# Mutations in a minibinder against a DUF2294 domain-containing protein

The target is a DUF2294 domain-containing protein from Bacillota.

Target sequence: MKIDVKTLEKLVWIIYKRFFIEKGKLKDIQIKIDQYIQIRMVLVYKGIETKIHIDARPYVNEDIIIDSQGSIRYGFLKLNYAKMLQEWVKDIPQVSVNNTQIRVKNEYLQDIRLNSQEIELELY

Starting binder sequence: SIIDELLEAAEEEGSESVVEFFRFLKRTGSSGAGDIVIALIERLFNFFSPDNPEYILSFADDYDQ

All structures and outcomes described here are computed, not measured by experiment.

## Trial 1: I38V

When I38V is put into the binder, predicted affinity holds. The shorter side chain in helix 3 only grazes target I15, against which isoleucine rests, so that contact seems dispensable. The parent, meaning the best design so far, remains the starting sequence.

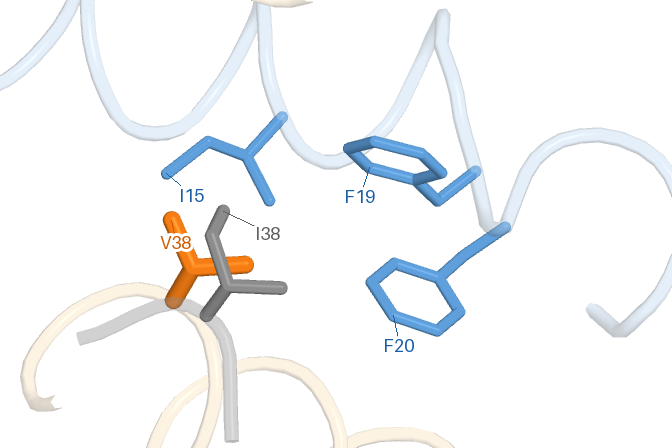
I38V beside target I15, F19 and F20, with the old side chain gray, the new orange and target residues blue. Dashes in these pictures mark polar contacts in a single prediction; the text follows the consensus of the predictions, so the two can differ.

## Trial 2: P50A

Carrying P50A, the modelled complex appears as stable as the parent's. This loop position loses its contact with target Y45, but binder D51 takes it up and pairs with target K46, perhaps compensating. The mutation is not kept.

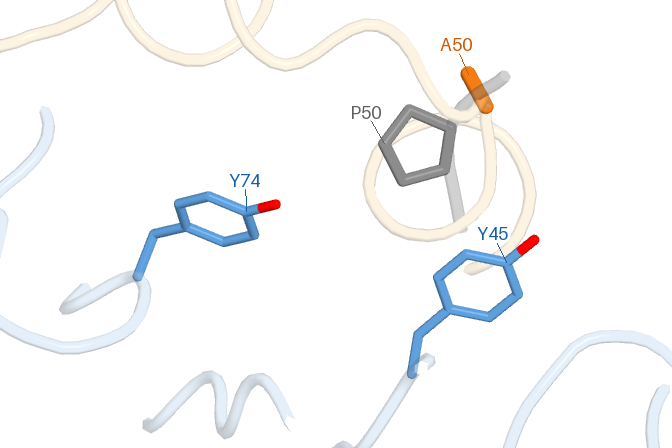
P50A near target Y45 and Y74.

## Trial 3: I2A

By the model's reckoning, the I2A variant binds as well as the parent, which stays. Isoleucine in helix 1 only brushes target F19, so there is probably little to lose when alanine falls out of reach.

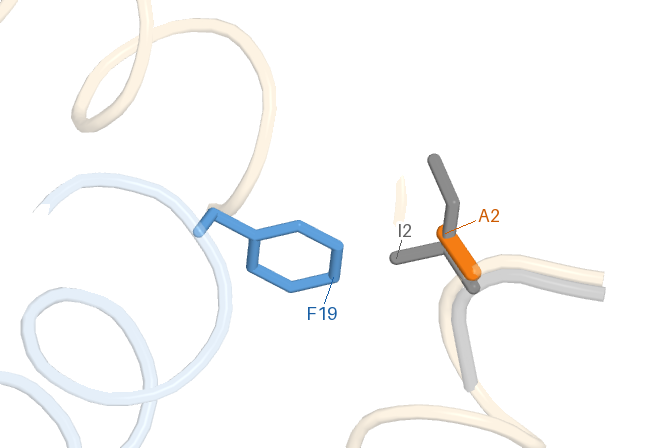
I2A near target F19.

## Trial 4: L57A

With L57A, predicted affinity is unchanged, and the parent stands. Leucine and alanine alike make only glancing contact from helix 4 with target L77, suggesting that bulk here contributes little.

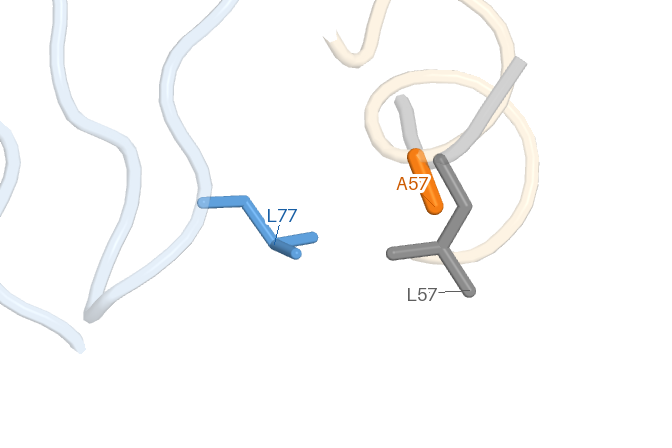
L57A near target L77.

## Trial 5: L40I

The L40I complex is predicted to be about as stable as the parent's and is set aside. This helix 3 position loses its backbone hydrogen bond to target W88 and most of its contact with target I92. New packing by binder L44 and F48 may offset this.

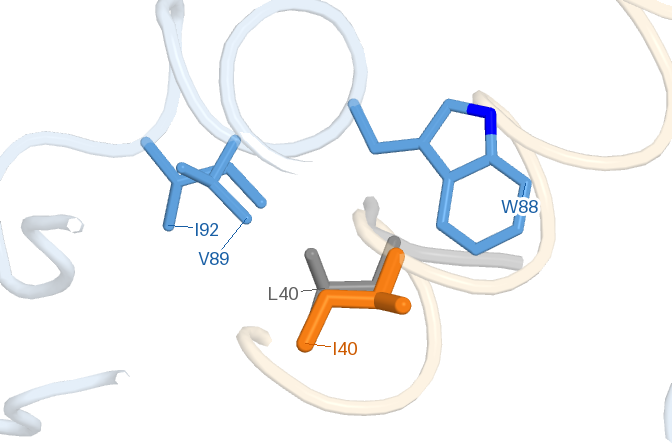
L40I among target W88, V89 and I92.

## Trial 6: F21V+G32E+I41M

The model rates F21V+G32E+I41M a stronger binder, and it becomes the parent. In helix 2, valine retains phenylalanine's contacts with target M1, I3 and L11. In helix 3, methionine retains isoleucine's with target I15 and F20, while E32 skims target Q94, which glycine does not reach. Binder R43 also gains a salt bridge to target E87. The nonpolar surfaces may fit better, but no single mutation can be credited.

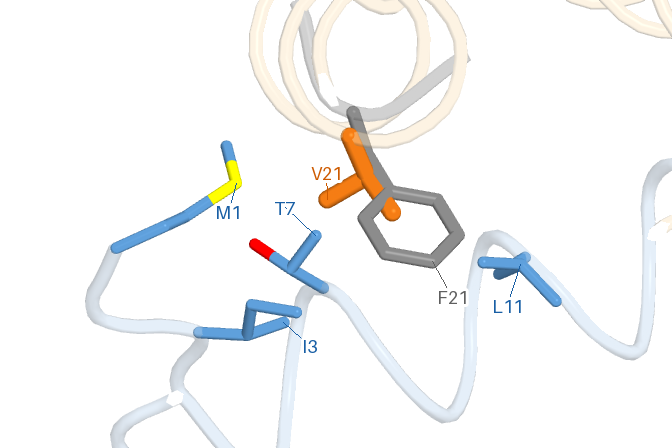
F21V among target M1, I3, T7 and L11.

## Trial 7: E42N

Introducing E42N leaves predicted affinity level, and the parent is retained. Like glutamate, asparagine lies against target F20 from helix 3. It adds a hydrogen bond to target K23, without evident benefit.

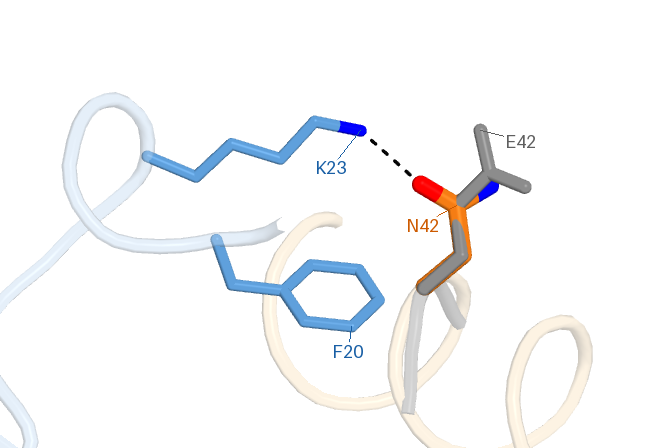
E42N beside target F20 and K23.

## Trial 8: E13D

Carrying E13D, the modelled complex matches the parent's in stability and does not replace it. Both acidic side chains touch target I14 from helix 1, so the extra methylene of glutamate seems unnecessary.

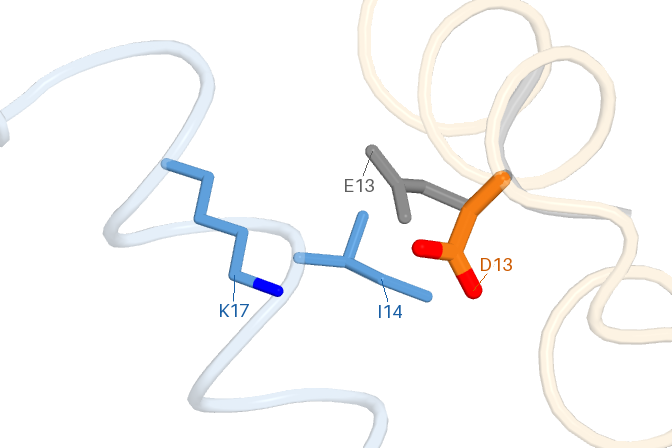
E13D beside target I14 and K17.

## Trial 9: I36S+R43N+I56W

By the model's reckoning, I36S+R43N+I56W binds more weakly than the parent and is discarded. In helix 3, S36 trades packing against target Q94 for a hydrogen bond, and neutral N43 loses arginine's salt bridges to target E87 and D91. In helix 4, W56 gives up isoleucine's close fit against target Y74 and L79. Any of these changes could contribute.

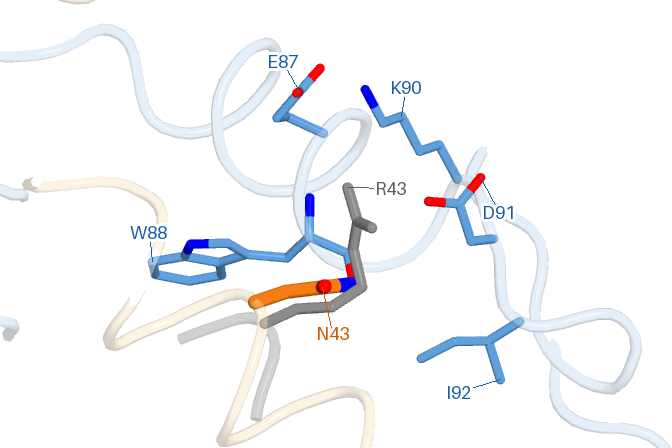
R43N among target E87, W88, K90, D91 and I92.

## Trial 10: V18L+E20V+L44D

When V18L+E20V+L44D enters the binder, predicted affinity falls sharply, and the parent stays. The variant cannot be placed reliably on the target, so its contacts are unknown. In the parent, V18 meets target K10, L11 and I14, E20 meets target M1, and L44 meets target M41, L43 and W88. Burying aspartate in that last, hydrophobic site is a plausible cause, although it is not tested alone.

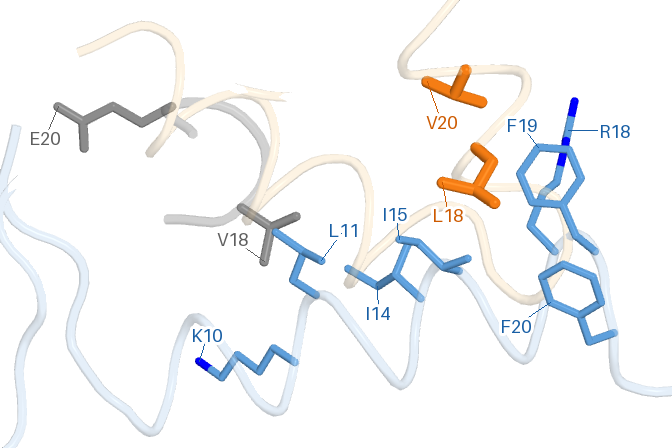
V18L and E20V laid onto the parent's pose, with target K10, L11, I14, I15, R18, F19 and F20.

## Trial 11: E42D+L44P+S49A

Carrying E42D+L44P+S49A, the modelled complex appears less stable than the parent's and is dropped. D42 gains a salt bridge to target K23, but A49, in the loop, loses serine's hydrogen bond to that residue's backbone. P44 keeps target W88 while losing target M41 and L43. Proline may also strain helix 3, since it lacks a backbone amide hydrogen, though the individual effects remain unresolved.

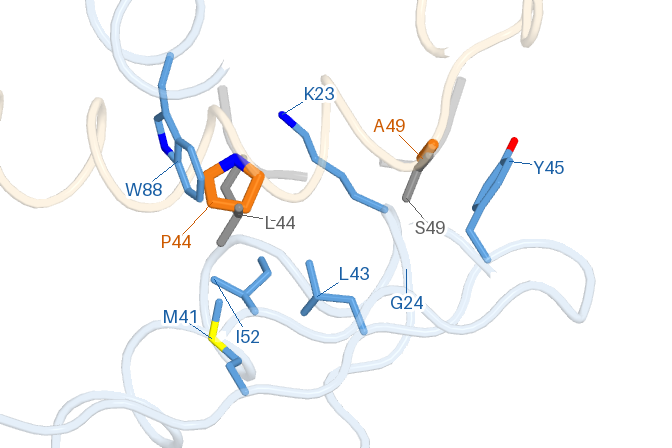
L44P and S49A with target K23, G24, M41, L43, Y45, I52 and W88.

## Trial 12: E5D+V21I+Y55H

The model finds E5D+V21I+Y55H as good a binder as the parent, which remains. D5, in helix 1, exchanges contact with target F19 for a salt bridge to target R18. I21 keeps target I3 and L11 but not M1. H55, in helix 4, preserves tyrosine's hydrogen bond to target E87. These conservative changes may each be minor, or may cancel.

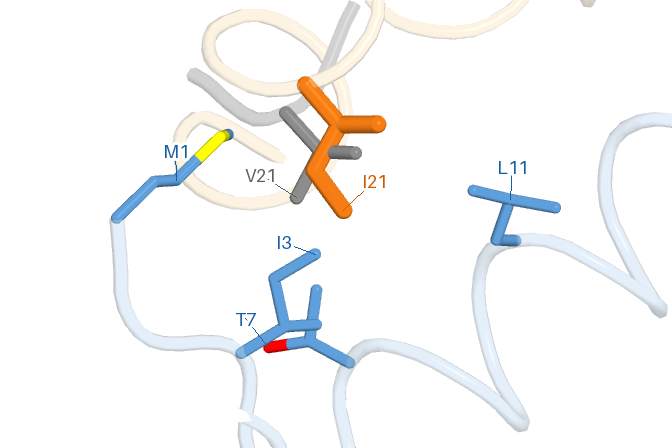
V21I among target M1, I3, T7 and L11.

## Trial 13: S15E+V18W+P53F

With S15E+V18W+P53F, predicted affinity falls, and the variant is not adopted. E15, in a loop, gains a salt bridge to target K10, and F53, in helix 4, touches target Y74 as proline does. W18 leaves target K10 and I14 for I3, T7 and L8, while binder S17 loses its hydrogen bond to target T7. The large indole may disturb the seating of helix 2, but its effect is not isolated.

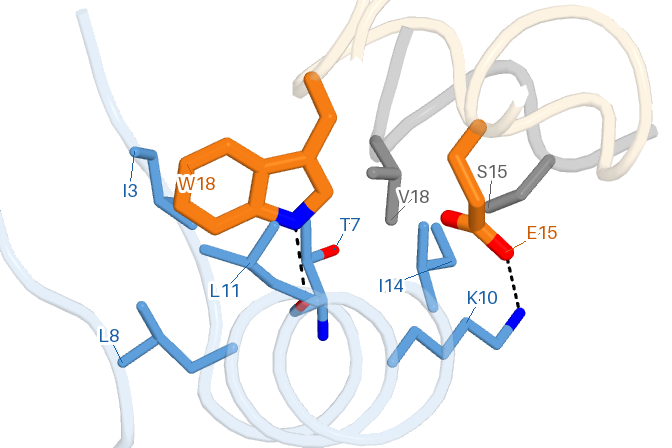
V18W and S15E with target I3, T7, L8, K10, L11 and I14.

## Trial 14: F47M

The F47M complex is computed to be as stable as the parent's, and the mutation is not kept. Methionine in helix 3 maintains contact with target M84 and E87 and also reaches W88. A flexible nonpolar chain apparently serves as well as a ring.

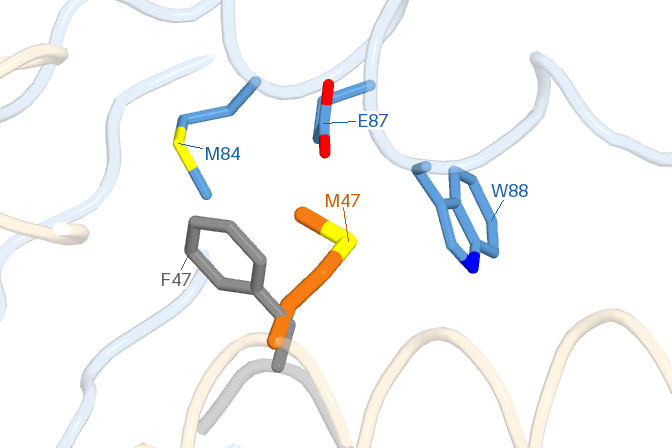
F47M beside target M84, E87 and W88.

## Trial 15: A33Y

By the model's reckoning, the A33Y variant is a stronger binder, and it becomes the parent. Alanine in helix 3 hardly reaches target Y108, whereas tyrosine rests against it and hydrogen-bonds to the backbone of target K105. A ring bearing a hydroxyl probably suits this loop by supplying both packing surface and a polar anchor.

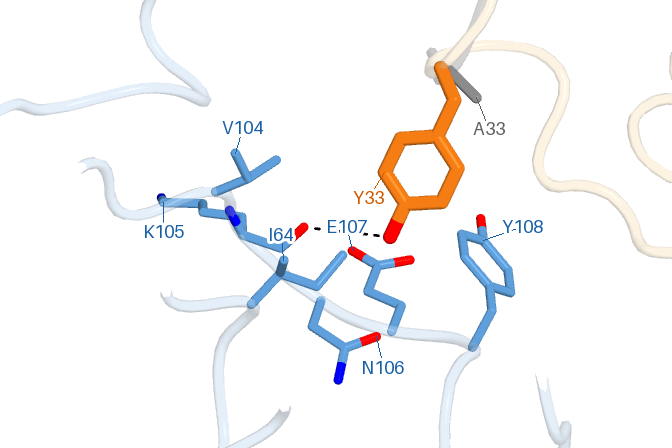
A33Y with target I64, V104, K105, N106, E107 and Y108.

## Trial 16: E42N

When E42N is put into this parent, predicted affinity holds, and the mutation is again left out. Glutamate here forms a salt bridge with target K23; asparagine substitutes a hydrogen bond and still touches target F20. The charge appears optional.

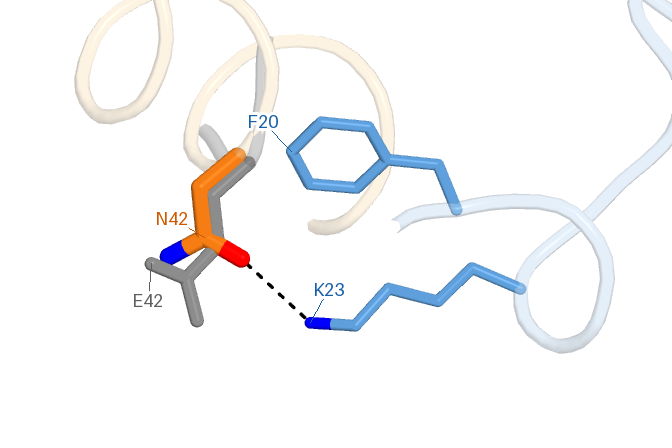
E42N beside target F20 and K23.

## Trial 17: E8Y

Carrying E8Y, the modelled complex appears as stable as the parent's, which is retained. Tyrosine in helix 1 forfeits glutamate's salt bridge to target R18 and finds no lasting partner. That pair may be worth little, or a new salt bridge between binder D61 and target K78 may compensate.

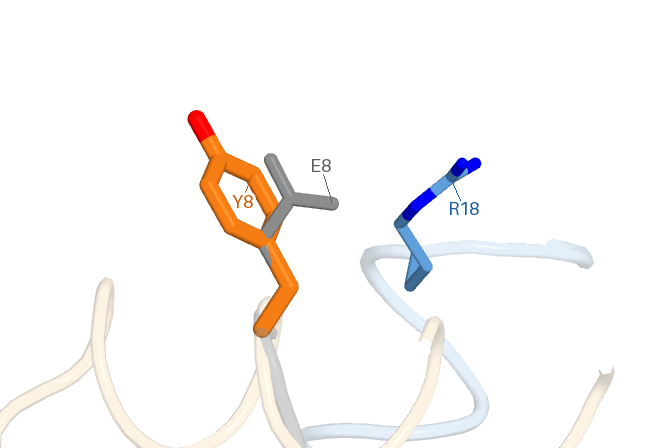
E8Y near target R18.

## Trial 18: I38V

The model rates the I38V variant a stronger binder than the parent, and it is carried forward. Isoleucine contacts target I15 and F19, valine only F19, and the salt bridge between binder E42 and target K23 disappears. These contacts do not explain the gain. Because the same mutation is neutral in trial 1, its value seems to depend on the intervening mutations.

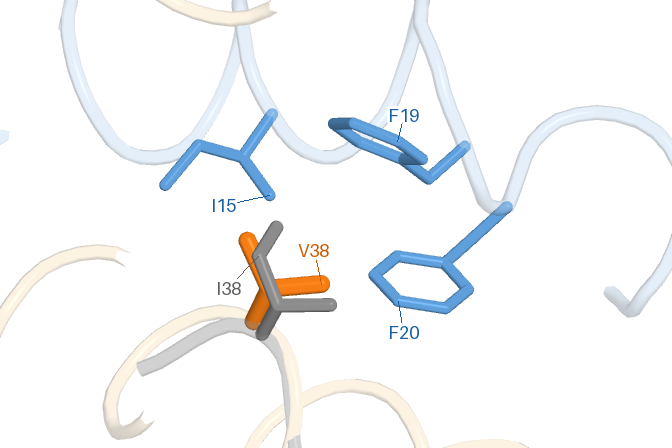
I38V beside target I15, F19 and F20.

## Trial 19: R43Y+L44M+P53W

With R43Y+L44M+P53W, predicted affinity holds, and the parent is unchanged. Y43 loses the salt bridges to target E87 and D91, but hydrogen-bonds to E87, stays against target W88 and removes a positive charge near target K90. M44 preserves leucine's contacts with target M41, L43, I52 and W88. W53 loses proline's faint contact with target Y74. Arginine at 43 thus seems replaceable, at least in this combination.

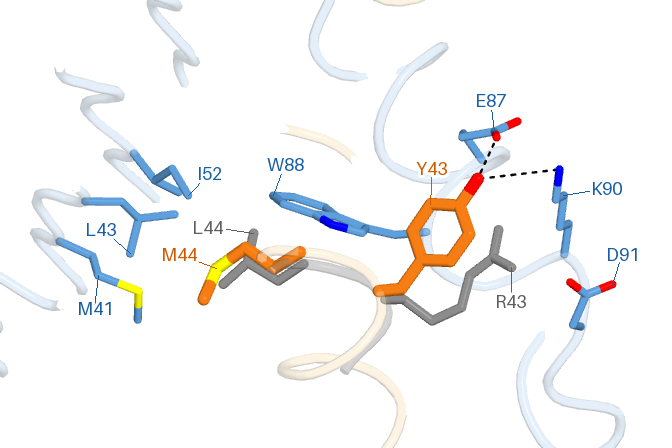
R43Y and L44M with target M41, L43, I52, E87, W88, K90 and D91.

## The resulting design

The best design carries F21V+G32E+A33Y+I38V+I41M. Its interface is modelled with confidence, and it is predicted to bind far better than the starting sequence.

Final binder sequence: SIIDELLEAAEEEGSESVVEVFRFLKRTGSSEYGDIVVALMERLFNFFSPDNPEYILSFADDYDQ

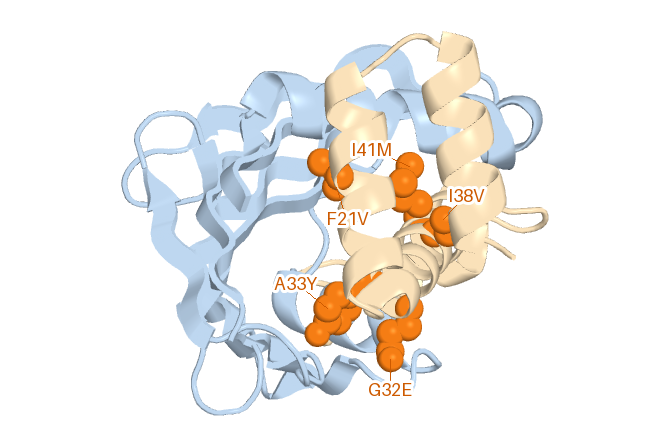
The final complex, with the target pale blue, the binder pale orange and the changed side chains as orange spheres.

## What the target asks of a binder

The predictions favor a broad hydrophobic interface centered on helix 3. Binder M41 and F45 cover target Y16 and F20, while L44 and F48 meet the nonpolar surface around target L43. Positions 45 and 48 are never varied, so their importance is inferred from contacts alone. Leucine or methionine suits 44, and phenylalanine or methionine suits 47. On the flanks, the preferred designs have compact aliphatic residues at 18 and 21, facing the target's N-terminal region, and isoleucine at 56 against target Y74 and L79.

Tyrosine at 33, reaching the target's K105–Y108 loop, gives the most readily explained predicted gain. Valine at 38 helps only in the later background. Position 43 appears to suit a large residue that can hydrogen-bond to target E87, while salt bridges from 8 and 42 seem dispensable.

The predictions argue against aspartate or proline at 44, larger residues at 18, and asparagine at 43 together with serine at 36 and tryptophan at 56. Each of these warnings rests on combined mutations, so the responsible residue remains uncertain.